A binder for this site on the DUF4258 domain-containing protein has to accommodate mixed chemistry: a helix bearing histidine and arginines, strands with exposed hydrophobic side chains, and a loop with open backbone groups. Variants of an 88-residue minibinder were compared against this surface. All structures and outcomes described here were computed, and none was measured.

Target sequence: MNIEEYRHIYSVEKLIIKQHAAKRMDERGISVSDVEYTIMHGIIIEDYPDDLPYPSCLVLCAEVNGRPIHIVISSDGELIHLITAYVPDPNKWDDNFSKRRKPL

Starting binder sequence: MSNISNEELFKKAVDLSLQAEKALEDYAQNGGSPTPIIVDLNGKPIGFASGMLEIDDLLEEMKKRGMSEEEIDKVAKIFQRIDDKLQQ

Predicted structure:
């Protein structure tokens, strides 16, 4: 699923954030607005088309309220579920936060 | 889900959470290779993203049933470890 397909699903109010994911966002200082902004302005940096039963992906937005945001989302074509959201660790990601640094 | 005992629900929630943690560790060691397959409550193969959603649902069901804080906290702590590892 490409980013434009996710944005279409989002625009019809089909974003689901379960309780545990919401708790993590709160602990990390990431709001629902930050997640929505990342969907609308971000890019897919890792695609998981073989994830079962539905595809998932990692989306990056480089600038969300002063910091980069990564989100992992999944969709059945009707709903988007937020799996997790975090500020990427600069020690684990390249300078653009788009590629993993190779572990030693 | 409504058909299983609280004891069975707890065991399955712990098992699924531990499987998901191991799958993430294996995935990270392989440089982000294709998402590993784990096994849901019914023995059906699922991917990591669906596994995370299922763990969240299981935690909510445990809370809804009024299961002990100790049981809920055990599953929640494993789930926290998984989520923290995703940042790494």
């Amino acid at each position: 699923m490409n980013i434009e397909e996710y944005r279409h699903i989002y625009s019809v109010e089909k974003l689901i954030i379960k309780q545990h994911a919401a708790k993590r966002m709160d602990e990390r200082g990431i709001s629902v607005s930050d997640v929505e902004y990342t969907i609308m302005h971000g890019i897919i940096i890792e695609d998981y088309p073989d994830d079962l039963p539905y595809p998932s992906c990692l989306v990056l937005c480089a600038e969300v309220n002063g910091r980069p945001i990564h989100i992992v989302i999944s969709s059945d074509g009707e709903l988007i579920h937020l799996i997790t959201a975090y500020v990427p660790d600069p020690n684990k990601w390249d300078d653009n936060f788009s590629k993993r640094r190779k572990p030693l | 889900m409504s058909n299983i005992s609280n004891e069975e629900l707890f065991k399955k929630a712990v098992d699924l959470s531990l499987q998901a943690e191991k799958a993430l560790e294996d995935y990270a060691q392989n440089g982000g290779s294709p998402t590993p397959i784990i096994v849901d409550l019914n023995g059906k193969p699922i991917g990591f993203a669906s596994g995370m959603l299922e763990i969240d649902d299981l935690l909510e069901e445990m809370k809804k049933r009024g299961m002990s804080e100790e049981e809920i906290d055990k599953v929640a702590k494993i789930f926290q470890r998984i989520d923290d590892k995703l940042q790494q």

Residues belong to the binder unless marked as the target's.

## Trial 1: D56P

For the binder carrying D56P, predicted association was strongly disfavored relative to the starting design. D56, in the binder's second helix, had lain against target K18 and H20 and hydrogen-bonded to the backbone of target H20 and A21. The variant could not be placed reliably. Aspartate probably capped the start of the target helix, where backbone NH groups lack partners. Proline's side chain cannot do so and may also have distorted the binder's helix.

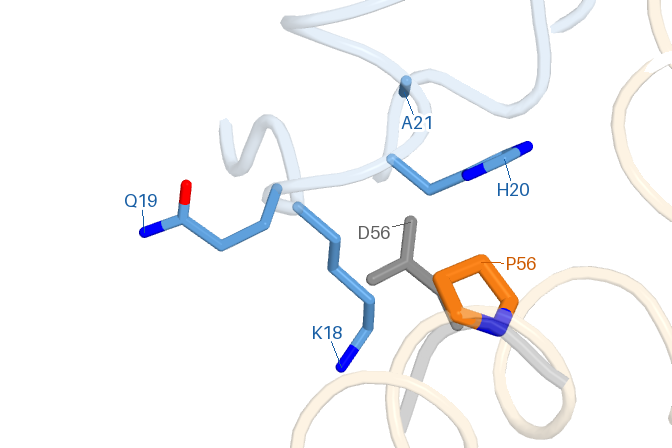
D56P is laid onto the earlier design's pose near target K18, Q19, H20 and A21, with the old side chain gray, the new one orange and target residues blue. Dashes in these pictures mark polar contacts in a single prediction; the text follows the consensus of the predictions, so the two can differ.

## Trial 2: F48A/L53M

F48A/L53M produced much weaker predicted binding than the starting design. F48 had hydrogen-bonded through its backbone to target D51, while L53 rested against target K18, H81 and I83. No dependable bound structure emerged. Removing the aromatic ring or reshaping the hydrophobic contact could each have been responsible.

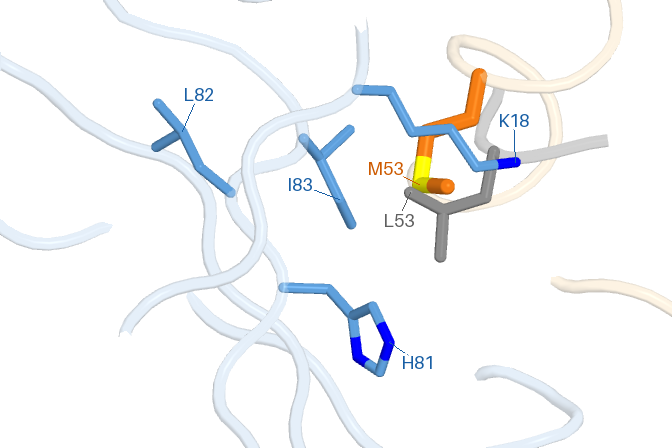
L53M is shown with target K18, H81, L82 and I83.

## Trial 3: F79Y

The effect of F79Y on predicted binding, judged against the starting design, was an improvement. In the third helix, tyrosine preserved phenylalanine's contact with target H20 and added a hydrogen bond to the backbone of target A21. D56 also gained one to the backbone of target Q19. The hydroxyl plausibly suited this polar helix end. F79Y was carried forward.

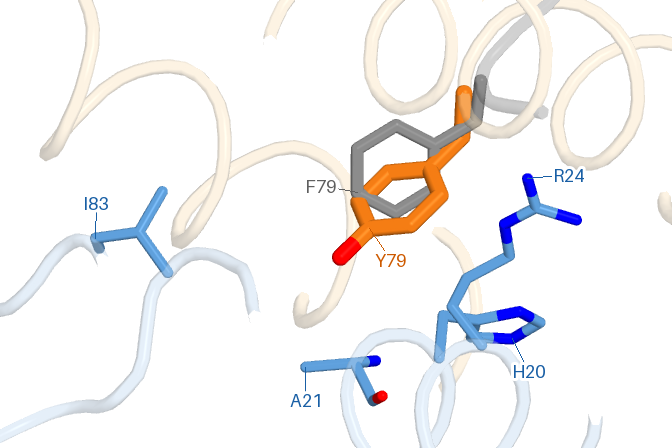
F79Y is shown with target H20, A21, R24 and I83.

## Trial 4: G47E/D56S

The G47E/D56S variant was expected to bind far more weakly than the best design so far. Loop residue G47 had shared a backbone-to-backbone hydrogen bond with target L52, and D56 had engaged the backbone of target Q19, H20 and A21. The variant's placement was uncertain. Short, neutral serine may have capped the helix poorly, or glutamate may have crowded the loop.

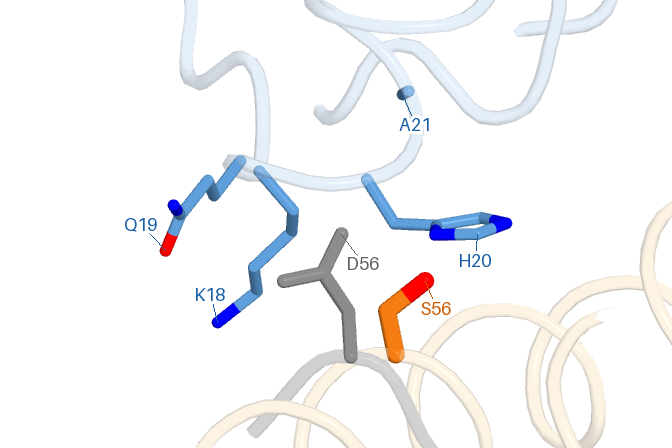
D56S is shown with target K18, Q19, H20 and A21.

## Trial 5: Y79H

Y79H reduced predicted binding relative to the best design so far. Histidine exchanged tyrosine's contacts with target H20 and A21 for a hydrogen bond to target R24. D56 lost its bond to target Q19, and D84 its salt bridge to target R24. New contacts from L86 and Q87 apparently did not compensate, suggesting that the larger ring fitted better.

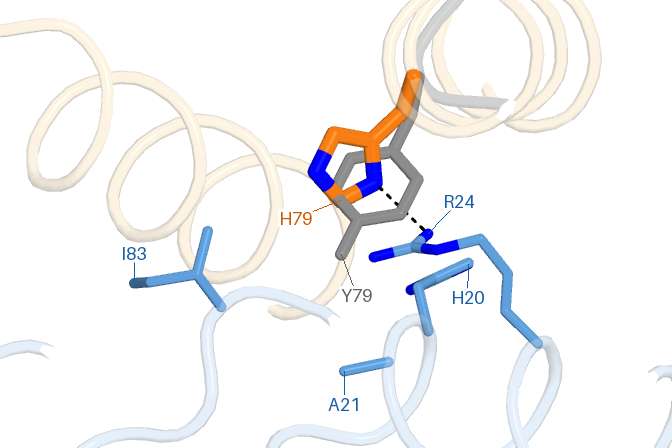
Y79H is shown with target H20, A21, R24 and I83.

## Trial 6: Y27L/D83A

Swapped into the best design so far, Y27L/D83A severely impaired modelled binding. Y27, in the first helix, had only grazed target Y48. D83, in the third, had formed salt bridges with target R24 and R28 and a hydrogen bond with target T84. Losing that carboxylate seemed the likelier cause, although the mutations came together and yielded no trustworthy complex.

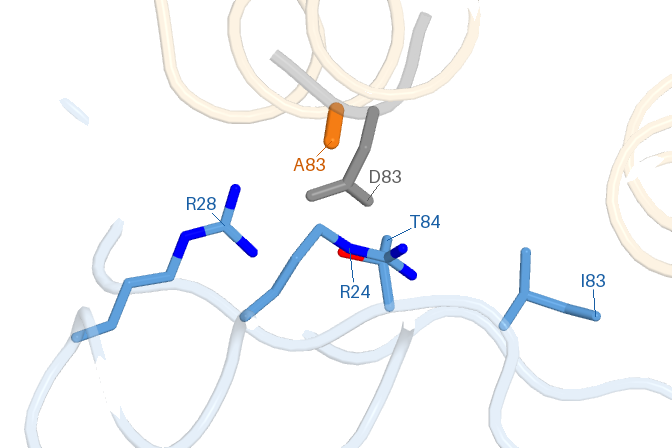
D83A is shown with target R24, R28, I83 and T84.

## Trial 7: Y27F/A28L

For the binder carrying Y27F/A28L, computed association was favored over the best design so far. Position 27 traded a glancing contact with target Y48 for equally faint ones with target E46 and R100. L28 brushed target R100, whereas alanine had made no consistent contact. These marginal interactions did not explain the gain. Both mutations were carried forward.

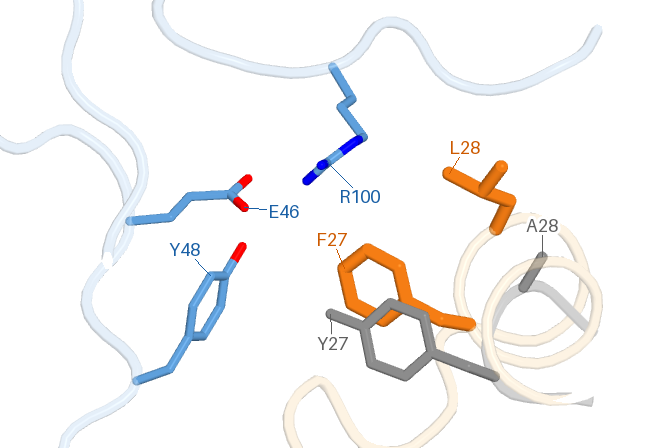
Y27F/A28L is shown with target E46, Y48 and R100.

## Trial 8: D83N

D83N produced weaker predicted binding than the best design so far. Asparagine stayed against target R24 and retained hydrogen bonds with target R28 and T84, but the salt bridges to the arginines disappeared. Because the side chains are similar in size, this pointed to the value of the negative charge.

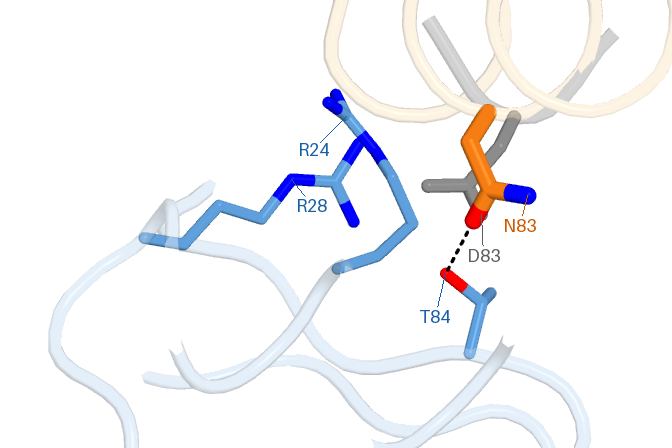
D83N is shown with target R24, R28 and T84.

## Trial 9: F27L/Q80D

The predicted effect of F27L/Q80D on binding was an improvement over the best design so far. Q80 had simply rested against target R24. Aspartate added a salt bridge to that arginine and a hydrogen bond to target H20, while L27 made no persistent target contact. The new charge was the more plausible contributor, though it was not isolated. Meanwhile, D83 lost its close packing against target R24, and Y79 its bond to target A21, which therefore appeared dispensable. Both mutations were carried forward.

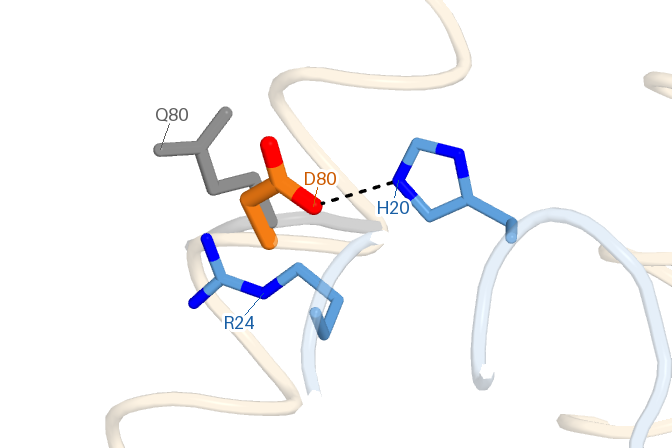
Q80D is shown with target H20 and R24.

## Trial 10: D83S

For the D83S variant, binding was expected to be weaker than that of the best design so far. Serine hydrogen-bonded to target R28 and T84 but could not reproduce the salt bridges with target R24 and R28. As with asparagine, neutral polarity seemed an incomplete substitute for charge.

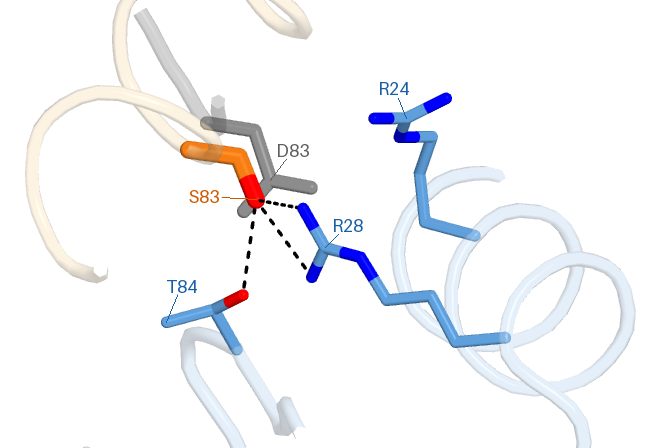
D83S is shown with target R24, R28 and T84.

## Trial 11: F48L/Q87R

F48L/Q87R left predicted binding about level with the best design so far. L48 only skimmed target D51, losing the backbone hydrogen bond. R87 remained against target Y86, but lost glutamine's backbone bond to target W93 and brought positive charge near target R28. A new contact between I46 and target P53 may have offset these costs. Neither mutation was retained.

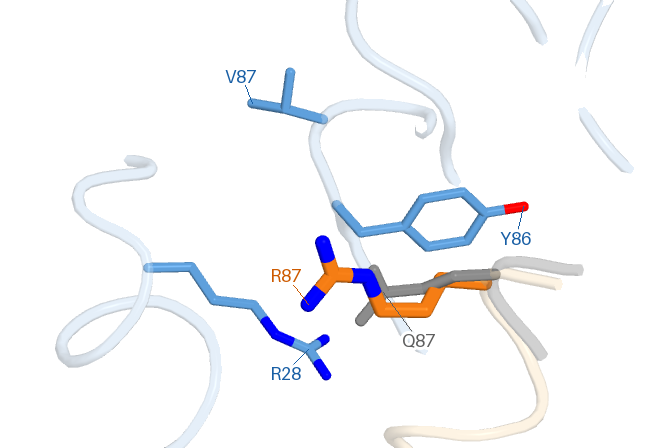
Q87R is shown with target R28, Y86 and V87.

## Trial 12: G47A

Introduced into the best design so far, G47A impaired predicted binding. Alanine kept the backbone bond to target L52 and added contact with target D51 and L52, so the contacts did not account for the decline. The loop may favor a conformation or close approach that is easier for glycine.

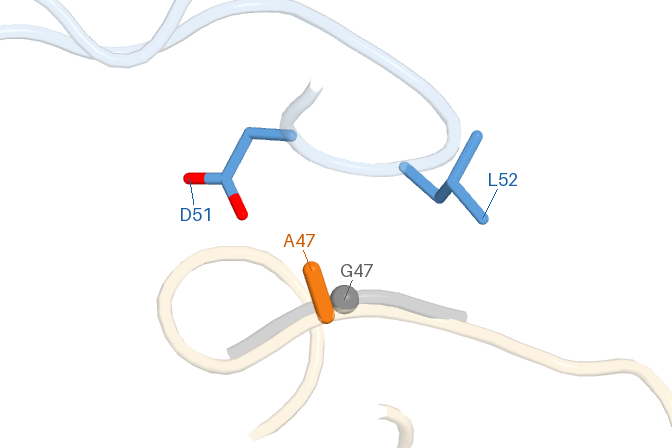
G47A is shown with target D51 and L52.

## Trial 13: L53R/D56P

With L53R/D56P, modelled association was heavily disfavored relative to the best design so far. R53 stayed against target H81 and I83 and hydrogen-bonded to target S74, but left target K18. P56 still touched target K18 and H20 but lacked the capping bonds. A49 lost contact with target I83, while Y79 gained a bond to that residue's backbone. The result was consistent with D56P alone, although placing charge on a hydrophobic patch may also have been costly.

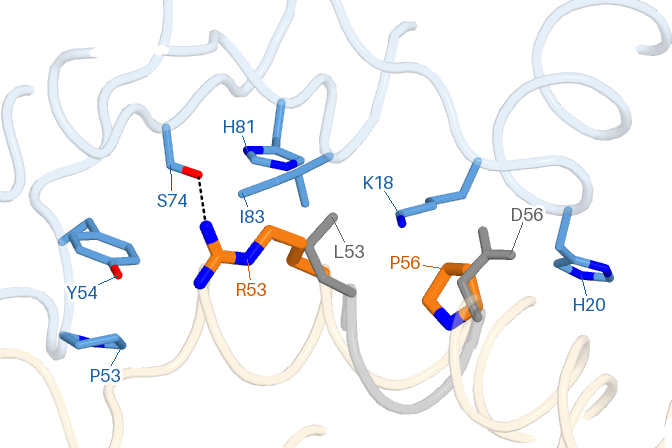
L53R/D56P is shown with target residues including K18, H20, S74, H81 and I83.

## Trial 14: L59Y/E60Q

L59Y/E60Q produced weaker computed binding than the best design so far. These second-helix positions kept their respective contacts with target H20 and Q19, but D56 lost its bond to the backbone of target Q19. The bulkier ring may have disturbed the cap, or removing negative charge may have lessened attraction to this basic region.

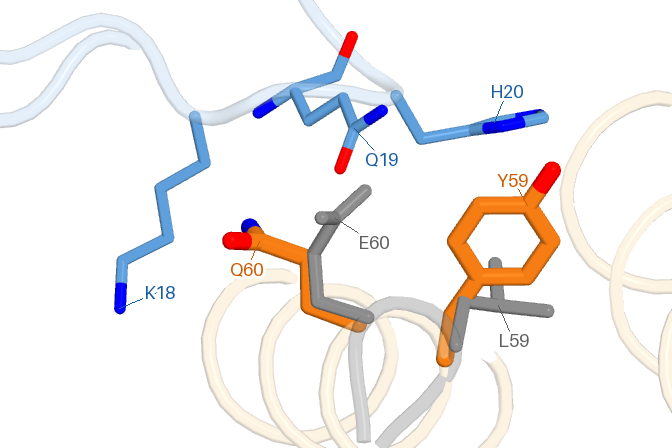
L59Y/E60Q is shown with target K18, Q19 and H20.

## Trial 15: I46K/L53M

The effect of I46K/L53M on predicted binding, judged against the best design so far, was a reduction. Strand position 46 still only grazed target L52, and methionine met target K18, H81 and I83 as leucine had. The unchanged contacts offered no explanation. The decline was milder than with F48A/L53M, hinting that F48A had contributed there, although the backgrounds differed.

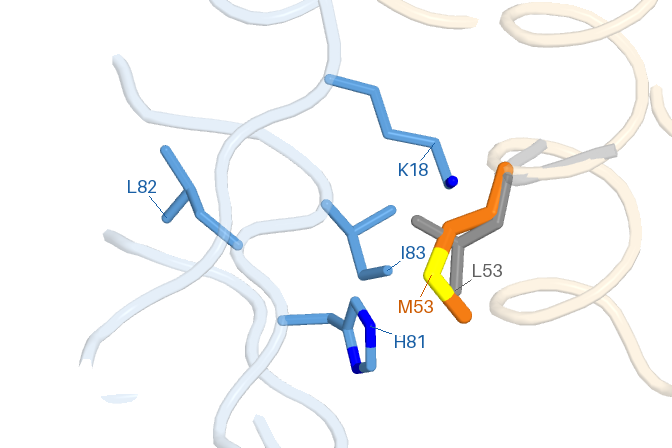
L53M is shown with target K18, H81, L82 and I83.

## Trial 16: E60W/D80Q

The E60W/D80Q variant was expected to bind much more weakly than the best design so far. W60 remained against target Q19. Q80 touched target R24 but lost the salt bridge and the hydrogen bond to target H20, and F48 lost its bond to target D51. Contacts gained by D56, Y79 and D83 apparently fell short. Removing acidic groups beside a basic surface probably hurt, though tryptophan's bulk could also have contributed.

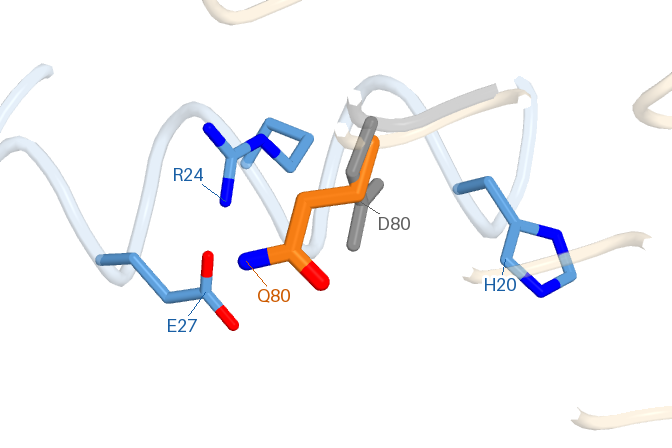
D80Q is shown with target H20, R24 and E27.

## Trial 17: M52Q/L53K

M52Q/L53K sharply reduced predicted binding relative to the best design so far. M52 and L53 had together covered target I83, with L53 also reaching target K18 and H81. No reliable binding arrangement was found. Polar replacements probably suited this hydrophobic patch poorly, and lysine may have been repelled by target K18.

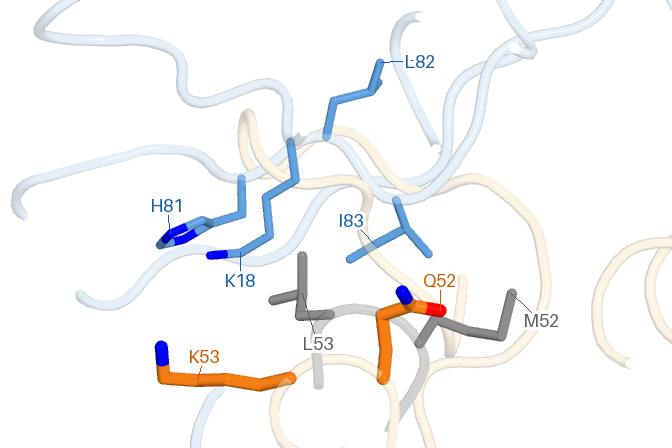
M52Q/L53K is laid onto the earlier design's pose near target K18, H81, L82 and I83.

## The best design and the target's preferences

The best design overall came from trial 9. It carried Y27L/A28L/F79Y/Q80D, ranked far above the start in predicted binding, and had a confidently modelled interface.

Final binder sequence: MSNISNEELFKKAVDLSLQAEKALEDLLQNGGSPTPIIVDLNGKPIGFASGMLEIDDLLEEMKKRGMSEEEIDKVAKIYDRIDDKLQQ

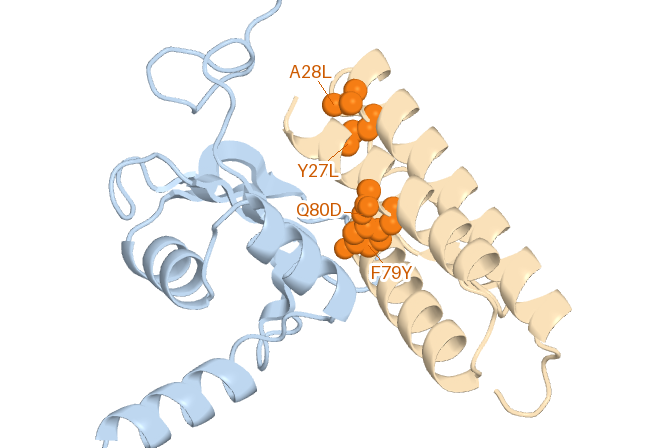
The final complex is shown with the target pale blue, the binder pale orange and side chains differing from the start as orange spheres.

The predictions favored acidic side chains along the target's basic helix: D56 at its exposed backbone, D80 beside target H20 and R24, and D83 between target R24 and R28. The evidence for charge was cleanest at position 83. They also favored tyrosine over phenylalanine or histidine at 79, and glycine at 47 beside target L52. Paired mutations gave less direct support for hydrophobic M52 and L53 over target I83, and for retaining L59, E60 and a large nonpolar residue at 48. The changes to avoid, on these predictions, were proline at 56, neutral residues at 83, added bulk at 47, and probably positive charge at 53.